Student: A methionine sits among arginines at this site on a bacterial OmpR/PhoB-type domain-containing protein. Here are the target and a 92-residue minibinder.

Target: MFVRWPAQIDLRNRCKRDGVPRLLVVEAGARPPVCNDPFEDWVRAPISREDLDARVKALQNRLDDRQIPTLDSAGTLSYGPHSITISNVQTELMELLIEHFGEVVYRHELTQRLAERVQRPTRNSLDLHIMRLRRRLLPTDLVIRTAWGRGYALETEAG

Starting binder: GPEEKYKRIVNMVDNMNEKGYKELVKEINALVQDEEDKKDYKDAALLLYELAVDYRTSNLSERQKRKIYKLMFYLAEYIINGLEESERKLEQ

Backbone model:
Amino acid sequence: MFVRWPAQIDLRNRCKRDGVPRLLVVEAGARPPVCNDPFEDWVRAPISREDLDARVKALQNRLDDRQIPTLDSAGTLSYGPHSITISNVQTELMELLIEHFGEVVYRHELTQRLAERVQRPTRNSLDLHIMRLRRRLLPTDLVIRTAWGRGYALETEAG
Amino acid sequence: GPEEKYKRIVNMVDNMNEKGYKELVKEINALVQDEEDKKDYKDAALLLYELAVDYRTSNLSERQKRKIYKLMFYLAEYIINGLEESERKLEQ
Repeated sequence: MFVRWPAQIDLRNRCKRDGVPRLLVVEAGARPPVCNDPFEDWVRAPISREDLDARVKALQNRLDDRQIPTLDSAGTLSYGPHSITISNVQTELMELLIEHFGEVVYRHELTQRLAERVQRPTRNSLDLHIMRLRRRLLPTDLVIRTAWGRGYALETEAG
Repeated sequence: GPEEKYKRIVNMVDNMNEKGYKELVKEINALVQDEEDKKDYKDAALLLYELAVDYRTSNLSERQKRKIYKLMFYLAEYIINGLEESERKLEQ
């Protein structure tokens, strides 16, 4: 998304809320914006085609580096433009699901991780934890797919 | 049969308000014997109710609403399977 700065500040704000990658084109004489978001960068007009292409590629490379979810020690899950906080139990499950991103993690591997880290798991607690995690993931493009008879896989929602 | 279960699931989802939640908890308490299973099904019922509230009150896209409804369906199915198993045990 190309956004004229500061003329299209409302568009910039909408893109930021919606997690849309954007390049701010700073008008002559305007102060450049502060871009704290890895999905946002800026260029000053006029700009050569070569310089524009380089800035777009740099932004695309940052987006490509975020194609796999990341999870920190505080339980902050980041994927693309979105970040959410998840519980300690959810963190344990997500660590396995991220490690095998796009691949099935077997039920017994997930239940073993819970048994090692969570006191008094019930026989059905995995399925409930997965459903709670699916709820937390609703604002994101991440989905947990059921691999019938095997387990679960963390994937990007196909468009 | 499978058609009756499907209708029961959809009915539970479509009627998951505060009254429906309270009736479901009463049914779980009455039918489920194992205390840990009872806790799991009550936790699932609470999650189903919370999702129903989200579905009705959140400013969500149609895509997100479809995701919520799908989760509600899976939770209702999970609970109903548990209740049907518990009913069979009581009839023995």

How does the binder meet that methionine?

Tutor: Binder L47, on helix 3, and L75, on helix 4, rest against it, at target position M131. Helix 3 also offers acidic side chains to target R132 and R135, while helix 4 offers basic ones to target E157. Every structure and effect on binding here is computed, not measured.

Student: In the first round, does R63K/I79V reduce the binder's predicted affinity for the target?

Tutor: No, predicted affinity stays about the same. On helix 4, binder R63 forms a salt bridge with target E157, whereas K63 only grazes D141 and E157. Binder position 79 has no steady target contact with either side chain. Binder L47 also loses contact with target M131. The start remains the running best.

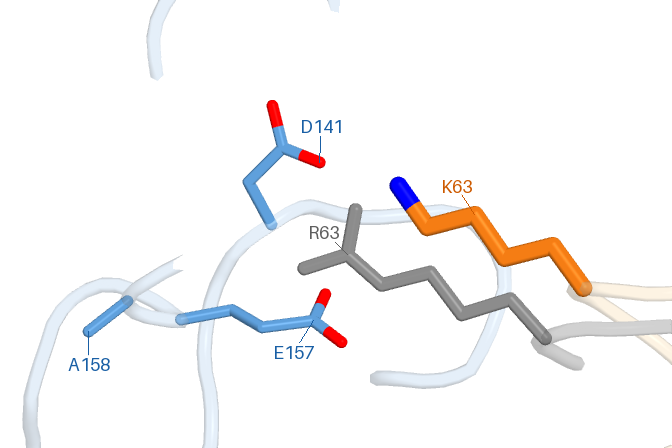
R63K near target D141 and E157, with the old side chain gray, the new one orange and target residues blue. These views use one predicted model apiece and draw its polar contacts as dashes; the text counts only contacts that most of the models share.

Student: What does D40K do to the strength of the complex?

Tutor: It is predicted to weaken it greatly. Binder D40, on helix 3, lies against target N124, and the lysine variant cannot be placed reliably. A long, positive side chain probably suits this arginine-rich surface poorly.

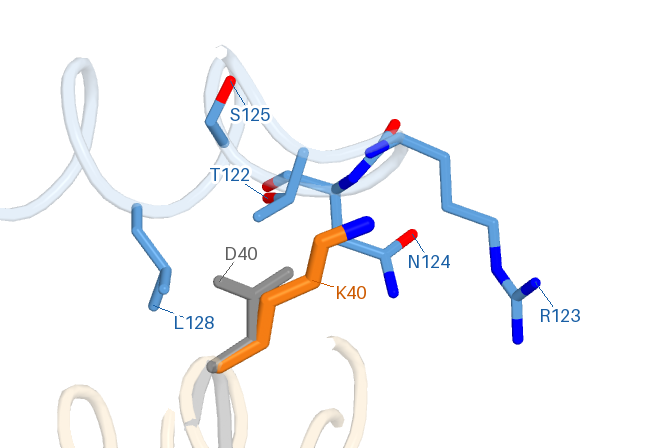
D40K laid onto the earlier design's pose, near target T122, R123, N124 and L128.

Student: Would the E50W variant be expected to bind less well than the running best?

Tutor: Yes, far weaker binding is predicted. Binder E50, on helix 3, pairs with target R135, but with tryptophan no dependable arrangement emerges. Lost charge, added bulk or both could be responsible.

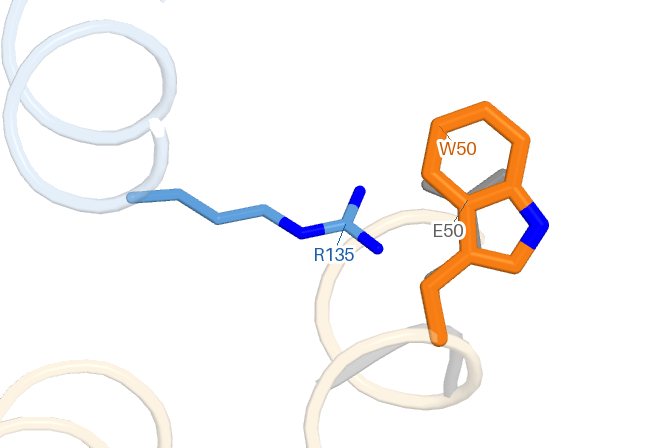
E50W laid onto the earlier design's pose, beside target R135.

Student: Predict the outcome of D40N on complex formation.

Tutor: It is predicted to be strongly disfavoured. Where binder D40 sits against target N124, asparagine leaves the binder's placement uncertain. Asparagine is similar in size but neutral, so together with D40K this suggests that the negative charge matters.

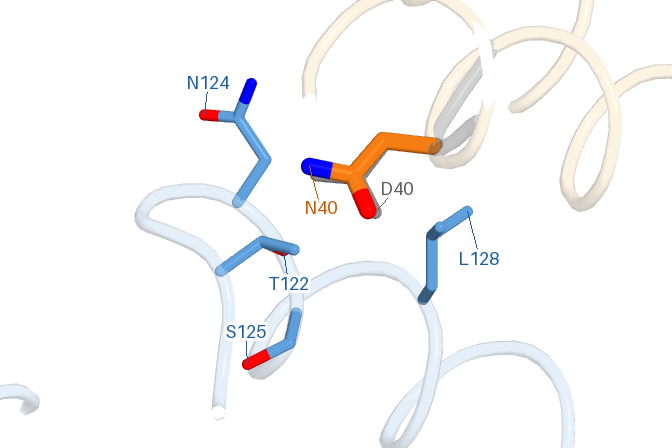
D40N laid onto the earlier design's pose, near target T122, N124 and L128.

Student: Claim: R63K alone and the running best bind about equally. True or false?

Tutor: True, in the prediction. This time binder K63 keeps the salt bridge that arginine makes with target E157, so either positive side chain seems adequate. The mutation is not carried forward.

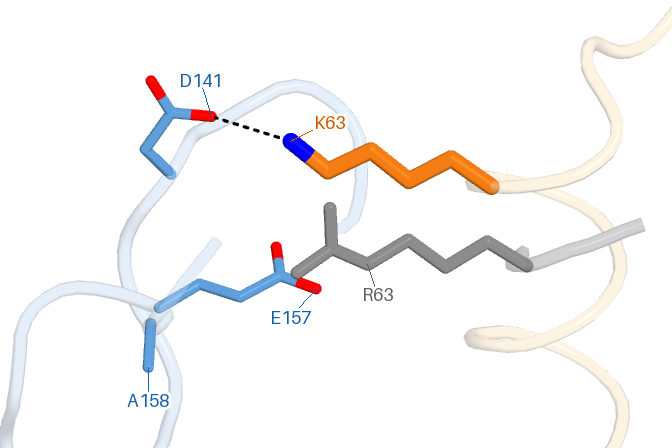
R63K beside target D141 and E157.

Student: Should D43L be considered a downgrade?

Tutor: Yes, a large predicted downgrade. Binder D43, on helix 3, forms a salt bridge with target R132, and the leucine variant has no convincing docked position. A hydrocarbon side chain cannot replace that charge pairing, which likely explains the loss.

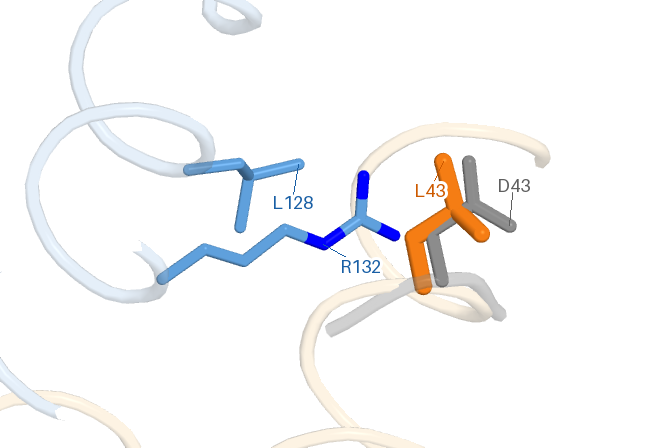
D43L near target L128 and R132.

Student: Does D43Y reduce the computed affinity?

Tutor: Yes, predicted affinity falls sharply. The bridge to target R132 again gives way to an uncertain placement. Tyrosine can hydrogen-bond and stack against arginine, but apparently neither ability substitutes for a compact carboxylate here.

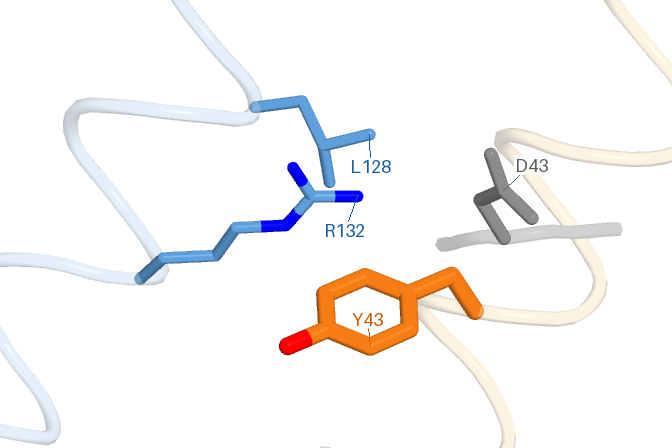
D43Y near target L128 and R132.

Student: What does E36D do to the strength of the complex?

Tutor: It strengthens the modelled complex and becomes the running best. Binder E36, on helix 3, has no lasting target contact, whereas D36 forms a salt bridge with R123 in a target loop. Binder D40 and D43 also gain hydrogen bonds to target N124. The charge is unchanged, so the shorter side chain may let this stretch settle more neatly.

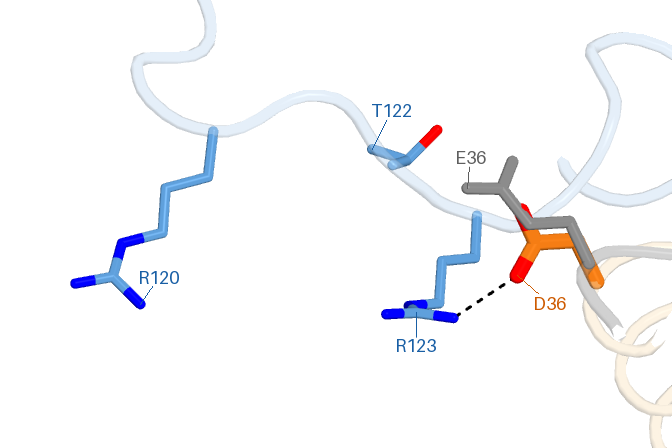
E36D near target R120, T122 and R123.

Student: Is weaker binding expected on adding Y74Q?

Tutor: No, better binding is predicted, and the mutation is kept. On binder helix 4, both tyrosine and glutamine lie against target M131, so the contacts do not explain the gain.

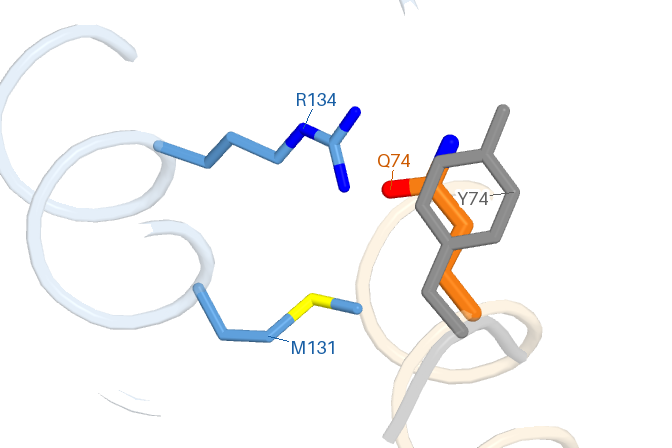
Y74Q beside target M131 and R134.

Student: Predict how I68T/Q74E affects complex formation.

Tutor: It is predicted to be disfavoured, so neither mutation stays. Binder position 68, on helix 4, only brushes target L138 either way. Binder Q74 rests on target M131, while E74 merely skims M131 and R134. Binder Y78 loses its packing against target D127, although binder D36 gains a bridge to target R120 and D40 a hydrogen bond to target T122. Looser helix 4 packing may outweigh those gains, but neither mutation can be blamed alone.

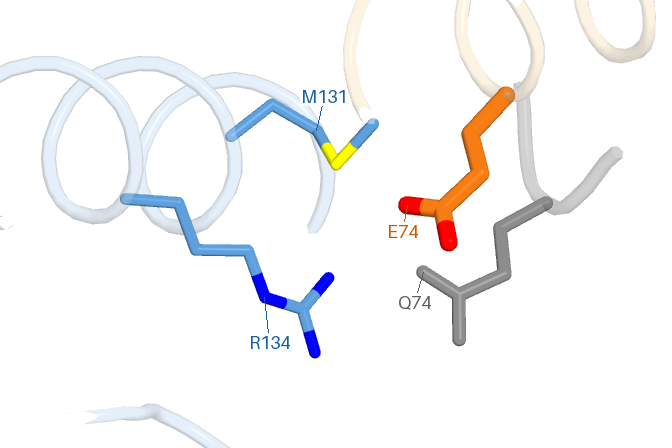
Q74E beside target M131 and R134.

Student: Claim: L75I/Y78F and the running best bind about equally. True or false?

Tutor: False; the variant is predicted to bind better, and both mutations are carried forward. On helix 4, binder I75 meets target M131 as leucine does. Binder Y78 hydrogen-bonds to the backbone of target N124 and leans on D127, whereas F78 nestles against N124, D127 and M131. Binder D40 gains a hydrogen bond to target T122 and binder E85 a bridge to target R123, while binder Q74 leaves M131. Dropping the hydroxyl may seat the ring better, though this round cannot separate the mutations.

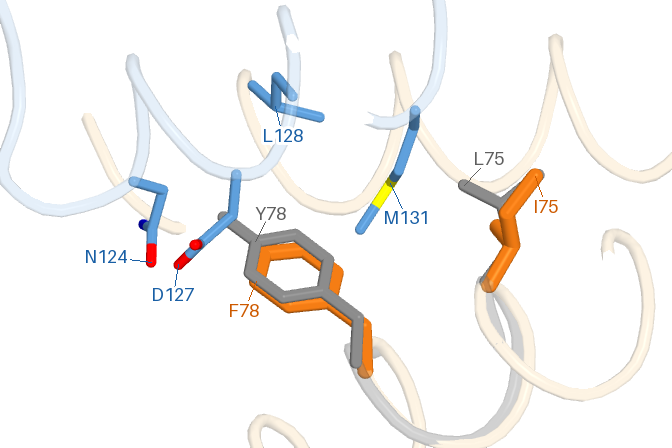
L75I/Y78F near target N124, D127, L128 and M131.

Student: Should K67R count as a downgrade from the running best?

Tutor: No, it is predicted to be a lateral move, and lysine stays. Binder K67, on helix 4, already bridges to target E157 and hydrogen-bonds to the backbone of L138 and T140. Arginine keeps these and adds the backbone of target L142, while binder I68 settles against target L138. The added contacts bring no evident benefit.

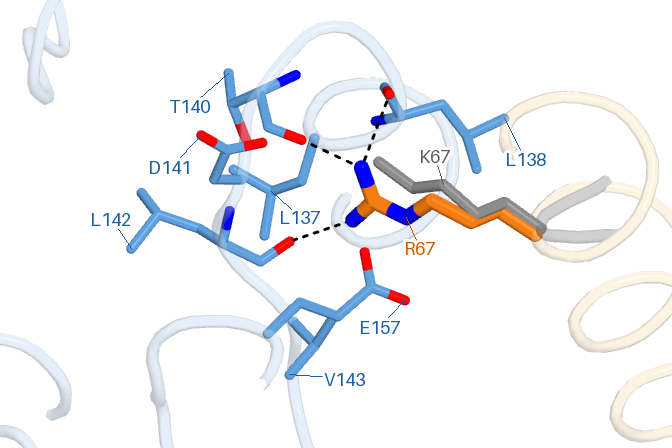
K67R near target L138, T140, L142 and E157.

Student: Does L47D/F78N reduce the predicted affinity?

Tutor: Yes, computed affinity drops greatly. Binder L47 lies across target M131, R132 and R135; D47 instead forms salt bridges with those arginines. Binder N78 only grazes target D127 and L128, giving up the ring's packing. Binder D40 loses its hydrogen bond to target N124, while binder Y41 gains one. New salt bridges apparently cannot repay the lost nonpolar contact, though each mutation's share is unknown.

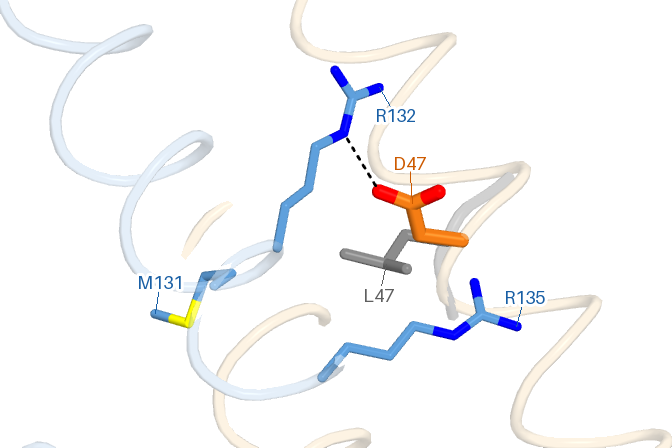
L47D beside target M131, R132 and R135.

Student: What does F78P/E85D do to the strength of the complex?

Tutor: It is expected to weaken it severely. Binder F78's contact with target N124, D127 and M131 shrinks to proline's faint touch on M131, and proline may also distort helix 4. Further along that helix, the shorter D85 loses the bridge to target R123. Either mutation could contribute.

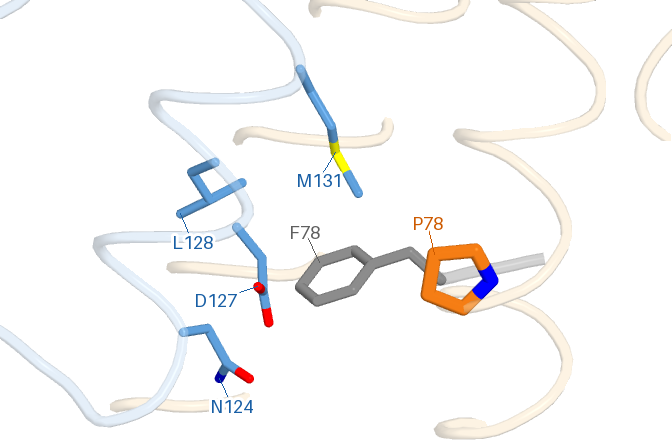
F78P near target N124, D127, L128 and M131.

Student: Would the E50L variant be expected to bind less well than the running best?

Tutor: Yes, weaker binding is predicted. Binder E50's salt bridge with target R135 becomes a glancing contact from leucine. As with E50W, losing the negative charge is a plausible cause.

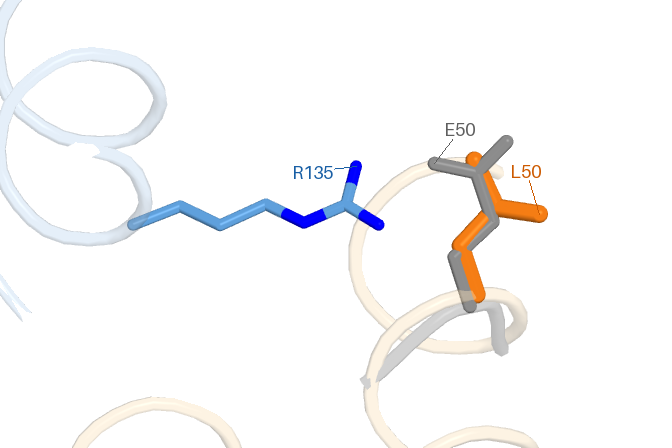
E50L beside target R135.

Student: Which design comes out best overall?

Tutor: The one carrying E36D/Y74Q/L75I/Y78F, which is predicted to bind far better than the start and has a confidently modelled interface.

Its sequence: GPEEKYKRIVNMVDNMNEKGYKELVKEINALVQDEDDKKDYKDAALLLYELAVDYRTSNLSERQKRKIYKLMFQIAEFIINGLEESERKLEQ

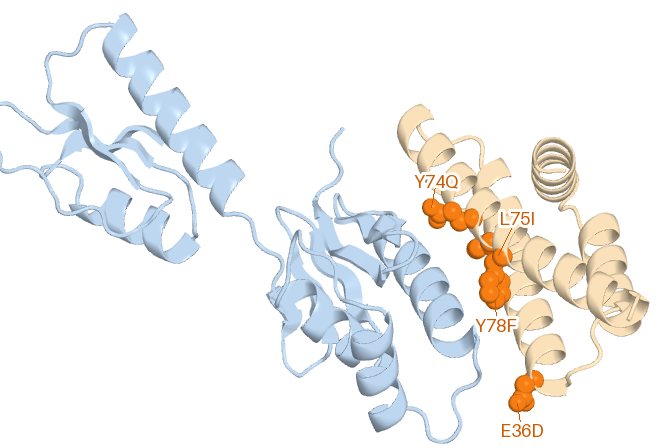
The whole final complex, with the target pale blue, the binder pale orange and side chains that differ from the start as orange spheres.

Student: What does this target want from a binder?

Tutor: The predictions favour an acidic helix 3, with D40 at target T122 and N124, D43 at R132, and E50 and D54 at R135. Aspartate is preferred to glutamate at binder position 36, although in the final complex it rests on target T122, while binder D37 and E85 pair with target R123.

They also favour a nonpolar centre, with binder L47, I75 and F78 around target M131 and binder L71 against target R134, R135 and L138. Nearby, glutamine is preferred to tyrosine at binder position 74. Binder positions 63 and 67 supply positive charge to target E157, and lysine or arginine serves about equally.

The predictions argue against replacing the acids at binder positions 40, 43 and 50. Less directly, since these mutations come in pairs, they also argue against adding acids at 47 or 74, or trading the ring at 78 for asparagine or proline.